Nanobody variants against an archease domain-containing protein from Streptomycetaceae

An arginine projected from a β-strand in the middle of the binding site, offering both a positive charge and a long hydrocarbon stem. Around it the target, an archease domain-containing protein from Streptomycetaceae, presented acidic side chains, an accessible strand backbone and a loop rich in proline and glycine.

Target sequence: MDGREPVAPRRPGARGHRTLPHTADLRVEAWAPTAGDCVAEAVRAMVESFADTSGAAPVGERTCPVAAGSGEDLLVTVLEEVVYRLDAHGEIPLDVEVDADVGTDTGTGASRAAGGGPGPLVRFRMADAGTAREVGAVPKAVSLHDLRLRHDPDGWACGVTLDV

Starting nanobody: EVQLVESGGGLVQPGGSLTLSCAASGFTISPYIMAWYRQAPGKKRELVAYILLDGITGYMKSVKGRFTISRDNAKNSVYLQMNSLRAEDTAVYYCAAFSYDGYGDYWGQGTLVTVSS

Co-folded model of the target and the binder:
Amino acid sequence: MDGREPVAPRRPGARGHRTLPHTADLRVEAWAPTAGDCVAEAVRAMVESFADTSGAAPVGERTCPVAAGSGEDLLVTVLEEVVYRLDAHGEIPLDVEVDADVGTDTGTGASRAAGGGPGPLVRFRMADAGTAREVGAVPKAVSLHDLRLRHDPDGWACGVTLDV
Amino acid sequence: EVQLVESGGGLVQPGGSLTLSCAASGFTISPYIMAWYRQAPGKKRELVAYILLDGITGYMKSVKGRFTISRDNAKNSVYLQMNSLRAEDTAVYYCAAFSYDGYGDYWGQGTLVTVSS
Repeated sequence: MDGREPVAPRRPGARGHRTLPHTADLRVEAWAPTAGDCVAEAVRAMVESFADTSGAAPVGERTCPVAAGSGEDLLVTVLEEVVYRLDAHGEIPLDVEVDADVGTDTGTGASRAAGGGPGPLVRFRMADAGTAREVGAVPKAVSLHDLRLRHDPDGWACGVTLDV
Repeated sequence: EVQLVESGGGLVQPGGSLTLSCAASGFTISPYIMAWYRQAPGKKRELVAYILLDGITGYMKSVKGRFTISRDNAKNSVYLQMNSLRAEDTAVYYCAAFSYDGYGDYWGQGTLVTVSS
């Protein structure tokens, strides 16, 4: 690892993303003022790494409650849903909204301590992947190596590696 | 023909209670996630509560313990019981229906709730 730490910290409240080369895999890093927005930025980075969605044909909305025990569970689960819908249905998100501050305190019968009940709603606006222009390698899986979602003084930041 | 119509909004004092209703027509709510959103002036719309097909619910942090969402599939309706209301709860409240694998969201036109002395 060549010490890729930024020279200067990101400003508080900013949002953004980037992709970095990493041993033939794709590294996604993203940041935002909230954890949910950070996950949304990571989805945007993943999609933009392989697709130009300008002009892609919308196919509808999909809403998933996501059971998550941690912010990192939320991140990986959301990204895996994107990979799944691409593989199984030929769909990619044009937009994603993550309502991360909503969870279950009532009515869940599952593992409340581990986040076993439904948690945030994730709302996708999907497009037909066949109508988007391919601009990079299509991710096959989300790697758990070096997965992180953290609250820093400047806001939320995450990192995830995609197998391409 | 598809409609979600909210009712029950109004002016209420802090600490008061209000029940919002949402009646669906043109479709049946039973296979949908039903949700309440709210939007205060100058702010982004935010998810307040949702209820799944099987009755499992979720709530935003600031309303947990004060608000209760429920659904009555036989009446094709969804409700939001709001207790211990605060000034910060002032907003237009929207009912919404979402599908896991469907091809559309439905939204109501909203009902105004004002919490003020």

Every structure and outcome described here was computed, and none was measured. Residues are numbered sequentially along each chain, not by an antibody scheme, and belong to the nanobody unless assigned to the target.

In the starting model, CDR3 lay along target E61 to T63 and reached the central arginine, target R123. CDR2 faced target P65, P118 and L121, while the framework met target D99 and the following loop. Each variant was built on the best design so far, called the baseline, and compared with it.

1. The first variant combined Y to F at position 50 in CDR2 with G to N at position 102 in CDR3. Y50 had rested on target V102 and L121 and hydrogen-bonded to the backbone of target G119, while the G102 backbone bonded to target R62. The pair came out far behind in the prediction, with no reliable binding mode. Losing the tyrosine hydroxyl or the glycine's flexibility could have been responsible.

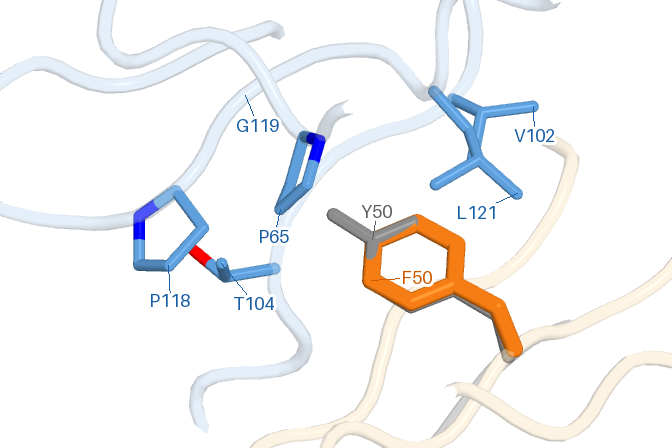
Y to F at position 50, with the old side chain gray, the new one orange and target residues, including V102, G119 and L121, blue. The close-ups each come from a single predicted structure, whose polar contacts are dashed; only those that persist from model to model count as bonds in the text.

2. G to L at position 58 added a side chain where CDR2 had only grazed target V102, G103 and T104. The modelled interface deteriorated. L58 reached target P118 and G119, and Y50 traded target V102 for P118, but backbone hydrogen bonds from K61 to target D101 and from S99 to target T63 disappeared. Accommodating the branched side chain may have strained the fit elsewhere.

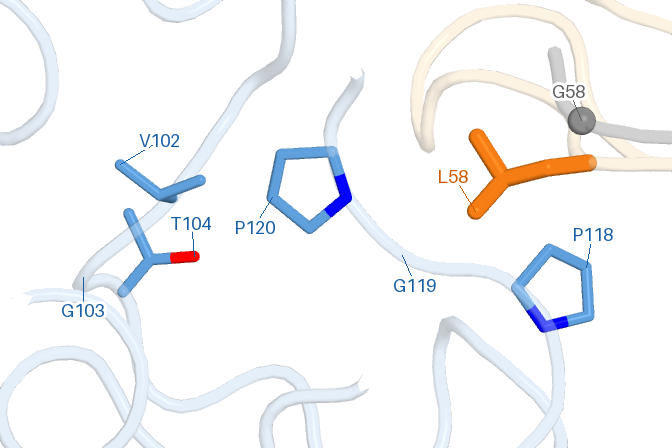
G to L at position 58, with target V102, G103, P118 and G119.

3. Two CDR3 mutations came together, Y to E at position 100 and D to E at position 105. Y100 had lightly touched target R62, T63 and R85, while D105 lay against target E61 and formed a salt bridge with target R123. This variant was much less likely to bind, by the model, and could not be placed with confidence. Additional negative charge near target E61 was one possible cause.

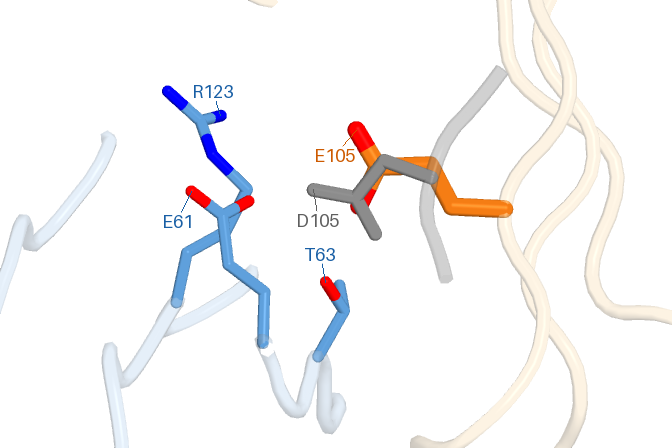
D to E at position 105, with target E61, T63 and R123.

4. I to V at position 33 in CDR1 accompanied G to L at position 102. I33 had brushed target T63 and P65, and G102 made its backbone bond to target R62. Together they were predicted to destabilize the complex severely, and no dependable pose emerged. Both variants replacing G102 had now fared badly, suggesting a need for glycine, although neither changed it alone.

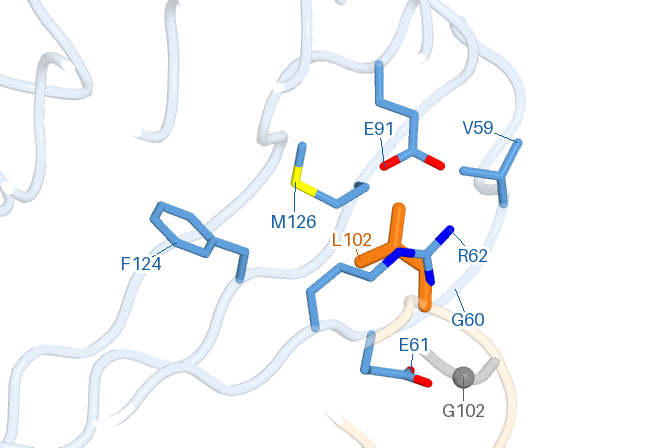
G to L at position 102, overlaid on the baseline pose beside target G60, E61 and R62.

5. Y to T at position 100 exchanged the ring that skimmed target R62, T63 and R85 for a small polar group. The modelled interface improved, and T100 entered the baseline. Threonine kept those faint contacts and added one with target P65. Elsewhere, Y50 gained packing against target P118, and K44 was no longer near the like charge of target R15. The local contacts explained little, though a β-branched residue may have favored an extended backbone beside the target strand.

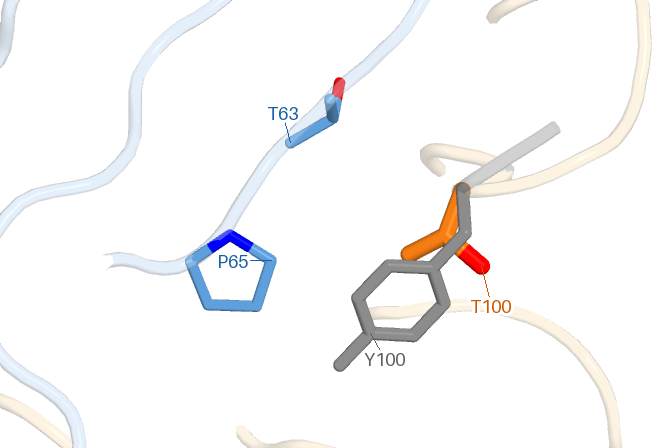
Y to T at position 100, with target T63 and P65.

6. In CDR2, L to E at position 52 was paired with T to N at position 57. L52 had leaned on target P65, whereas T57 had no consistent partner. The mutations were expected to reduce affinity sharply, and the model found no credible arrangement. Placing a carboxylate against a nonpolar proline ring seemed the likelier liability, but an effect of N57 could not be excluded.

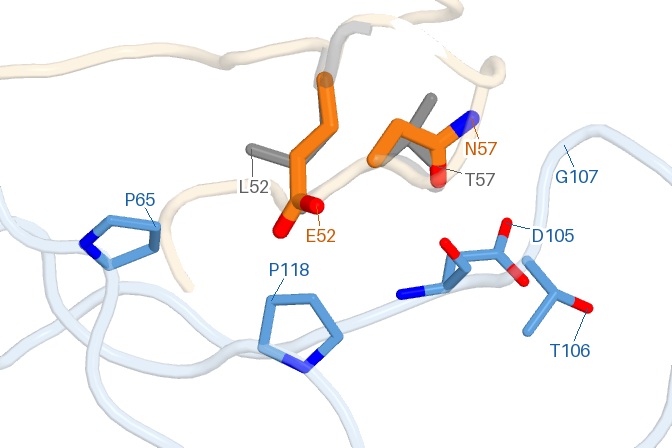
L to E at position 52 and T to N at position 57, overlaid on the baseline pose near target P65 and P118.

7. F to V at position 98 shortened the CDR3 side chain that covered target T63, L121 and R123. This single mutation fell far behind in the prediction, leaving the nanobody's placement uncertain. Valine was probably too short to span the surface between the target's threonine and the stem of its arginine.

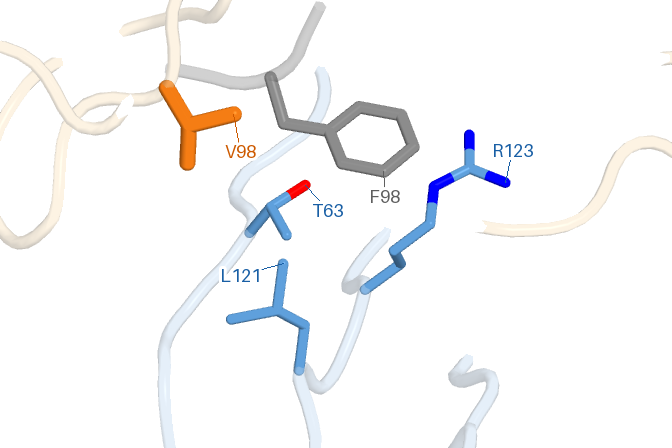
F to V at position 98, with target T63, L121 and R123.

8. Y to F at position 103 was combined with D to E at position 105. In this baseline Y103 had no lasting target contact, and D105 lay against the like-charged target E61. Binding became far less likely, by the model, with no trustworthy pose to inspect. E105 had now appeared in two poor variants, hinting that a longer acid sat badly beside target E61, though it was never isolated.

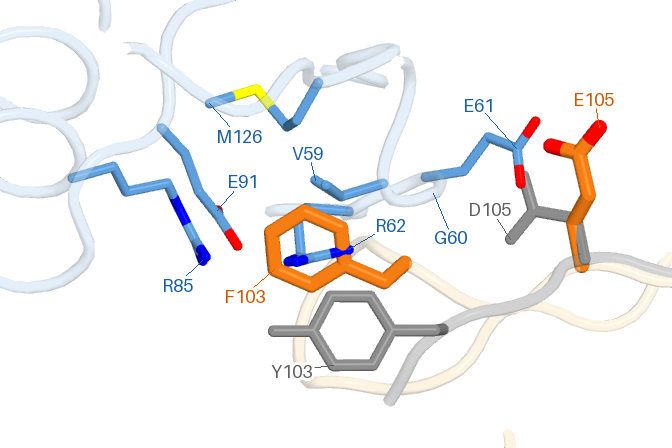
Y to F at position 103 and D to E at position 105, overlaid on the baseline pose near target V59, E61 and R62.

9. F to W at position 98 and G to T at position 104 enlarged two CDR3 residues. F98 had lain across target T63, L121 and R123, and G104 just reached target E61. The modelled interface deteriorated greatly, and no well-defined complex remained. The indole may have been too bulky, or threonine may have restricted the loop.

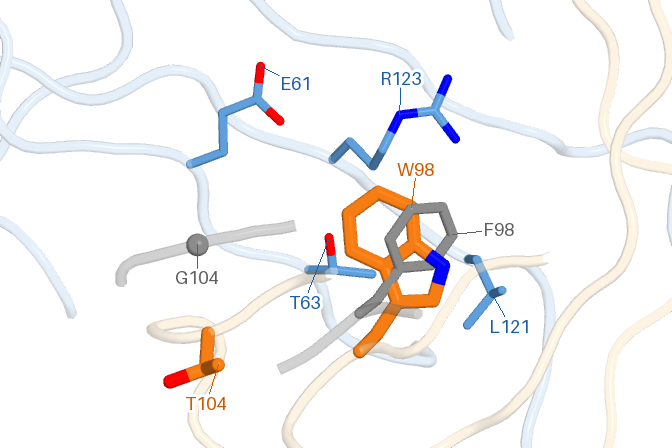
F to W at position 98 and G to T at position 104, with target E61, T63, L121 and R123.

10. G to F at position 58 came with F to L at position 98. G58 had scarcely met target V102, while F98 contacted target T63, L121 and R123. The variant came out ahead in the prediction, and both mutations were carried forward. In a shifted pose, F58 lay against target A100, P118 and G119, L98 retained target T63 and R123, and Y37 gained packing against target D99. An aromatic face plausibly suited the proline and glycine surface while leucine preserved enough nonpolar reach, but their contributions could not be separated.

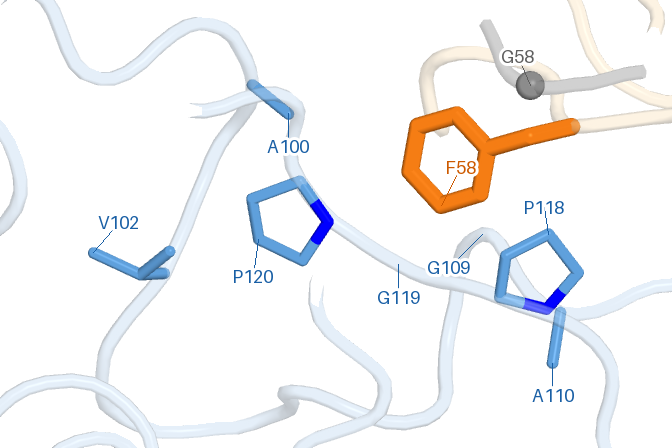
G to F at position 58, with target A100, P118 and G119.

11. L to I at position 53 and I to D at position 56 both fell in CDR2. L53 had made no regular contact, and I56 sat against target P118. A large loss of affinity was expected, and the model could not settle on a pose. The aspartate was the stronger suspect, since it put a charge in place of a hydrophobic contact with proline.

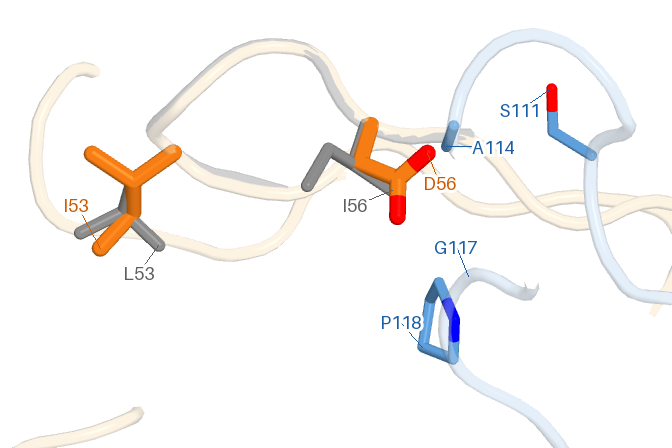
L to I at position 53 and I to D at position 56, overlaid on the baseline pose near target S111, G117 and P118.

12. L to P at position 53 was joined by G to R at position 104. L53 lacked a steady partner, and G104 made only glancing contact with target E61. The pair was predicted to stabilize the complex and became part of the baseline. P53 still had no steady contact and R104 only brushed target E61. However, Y37 gained packing with target R123, and M60 and the K61 backbone engaged target D101, while F58 left target A100. The benefit may have been indirect, through a stiffer CDR2 or a better charge balance near target E61.

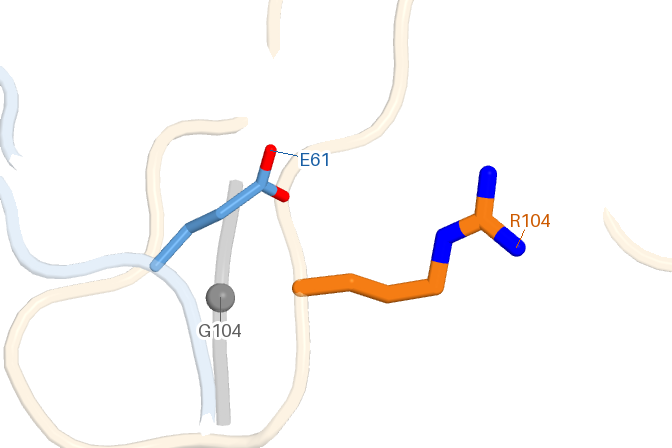
G to R at position 104, with target E61.

13. L to Q at position 98 put an amide where leucine had rested on target T63 and R123. The modelled interface deteriorated sharply. Q98 kept only target T63, Y37 lost its hydrogen bond and packing with target D99, and Y50 lost its packing with target G119. A new contact between Y103 and target V59 did not compensate. Because the two side chains are similar in size, polarity was the likely problem.

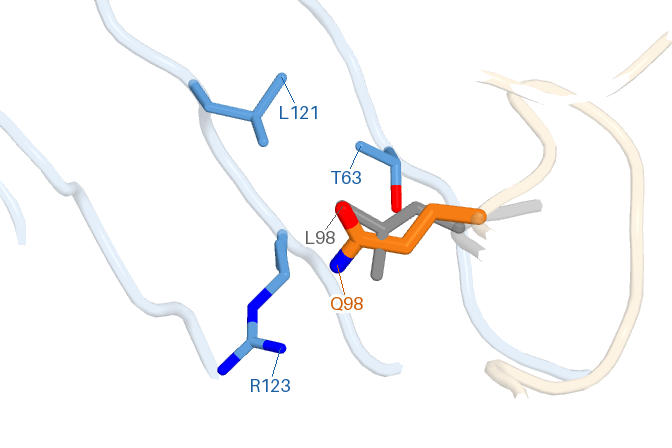
L to Q at position 98, with target T63, L121 and R123.

14. F to H at position 58 changed the ring lying against target P118 and G119. Predicted binding was essentially unchanged, and the baseline kept F58. Histidine preserved both contacts and added a hydrogen bond to the backbone of target P118. A flat ring appeared to be the useful feature, with the new bond perhaps offsetting the cost of burying a more polar group.

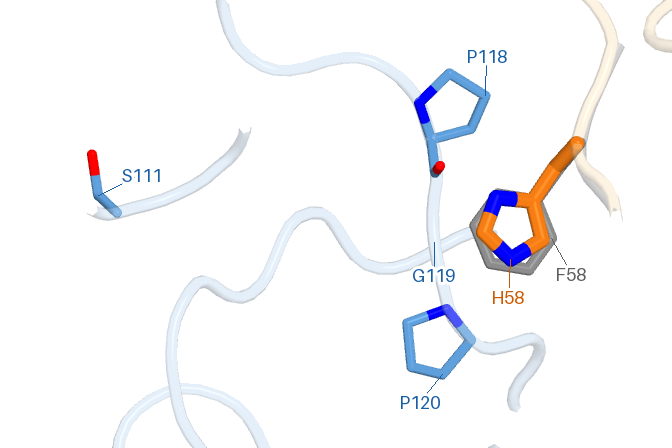
F to H at position 58, with target S111, P118, G119 and P120.

15. F to L at position 58 was tested with D to S at position 101. F58 had covered target P118 and G119, and the nanobody's D101 formed a salt bridge with target R85. The combination was expected to reduce affinity. L58 kept both partners, but S101 merely grazed target R62, the pose moved, and M60 and K61 lost their hold on target D101. Either the missing salt bridge or the leucine, already unfavorable in variant 2, could have accounted for this.

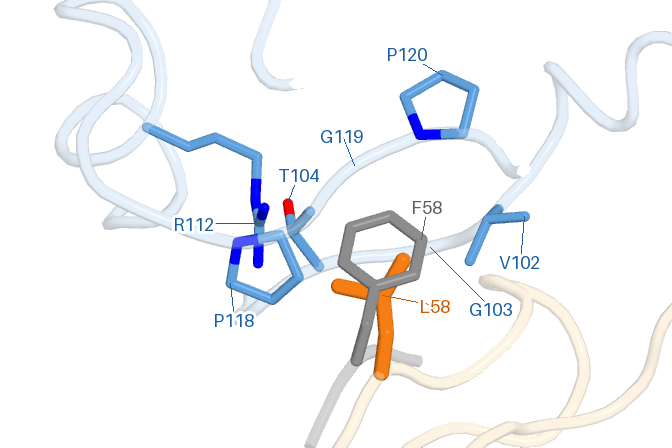
F to L at position 58, with target V102, P118 and G119.

16. L to F at position 98 and R to G at position 104 restored two starting residues. L98 had contacted target T63 and R123, while R104 lightly touched target E61. The variant came out behind in the prediction. F98 regained target L121, but G104 had no stable contact, and the backbone bonds from S99 to target T63 and from Y103 and D105 to target E61 were lost. L98, R104 or both therefore seemed to help align CDR3 with the target strand.

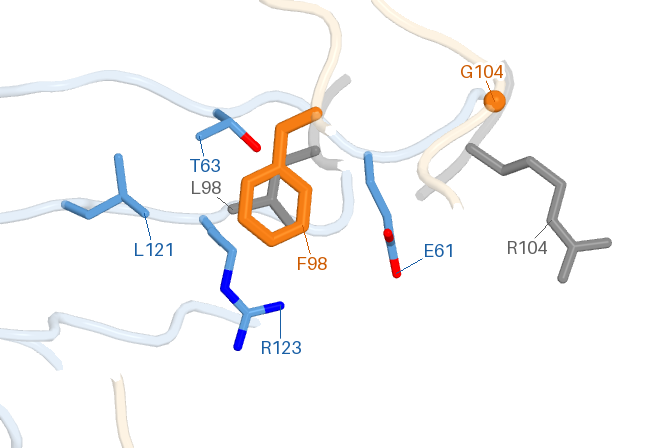
L to F at position 98 and R to G at position 104, with target E61, T63, L121 and R123.

17. I to S at position 33 was paired with S to Q at position 99. I33 had rested against target P65, and S99 shared a backbone hydrogen bond with target T63. The mutations were predicted to destabilize the complex strongly, and no convincing pose was obtained. Serine may have left the proline uncovered, or the longer glutamine may have crowded the strand pairing.

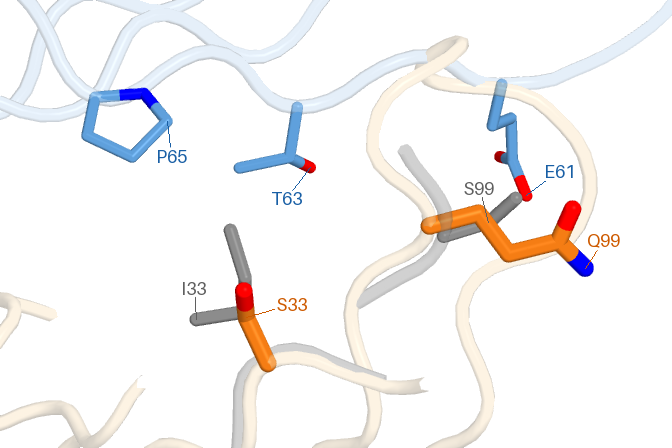
I to S at position 33 and S to Q at position 99, overlaid on the baseline pose near target E61, T63 and P65.

The best design overall was variant 12, which had a confidently modelled interface and stood far ahead of the start in the prediction. It carried L to P at position 53, G to F at position 58, F to L at position 98, Y to T at position 100 and G to R at position 104.

Final nanobody: EVQLVESGGGLVQPGGSLTLSCAASGFTISPYIMAWYRQAPGKKRELVAYILPDGITFYMKSVKGRFTISRDNAKNSVYLQMNSLRAEDTAVYYCAALSTDGYRDYWGQGTLVTVSS

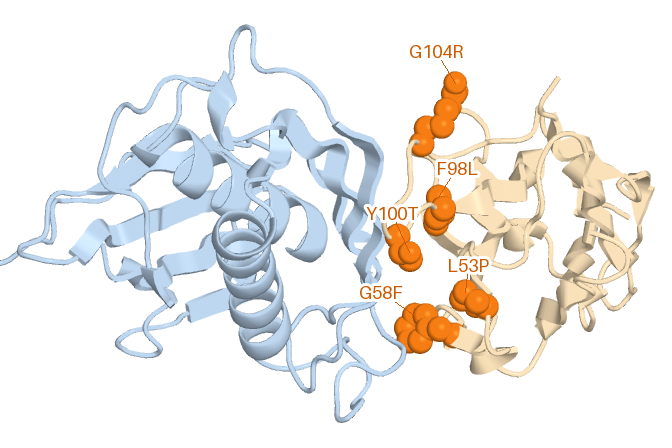
The whole final complex, with the target pale blue, the nanobody pale orange and the side chains that differ from the start as orange spheres.

The predictions favored a binder that laid its CDR3 backbone along target E61 to T63, through S99, G102, Y103 and D105, with an acid at position 101 paired to target R85. Position 98 called for a hydrophobic side chain long enough to reach target T63 and R123, such as leucine or phenylalanine, and position 100 did better with threonine than tyrosine. The target's prolines were best covered by nonpolar residues, I33 at target P65 and I56 at target P118, together with Y50 and a flat ring, phenylalanine or histidine, at position 58. In the framework, Y37 bridged target D99 and R123, while M60 and K61 held target D101. P53 and R104 were favored as a pair despite making little direct contact.

The models argued most directly against valine or glutamine at position 98 and leucine at position 58. On the weaker evidence of paired mutations, they also disfavored acids at positions 52 and 56, tryptophan at 98, glutamate at 105, any replacement tried for G102, and loss of the salt bridge to target R85.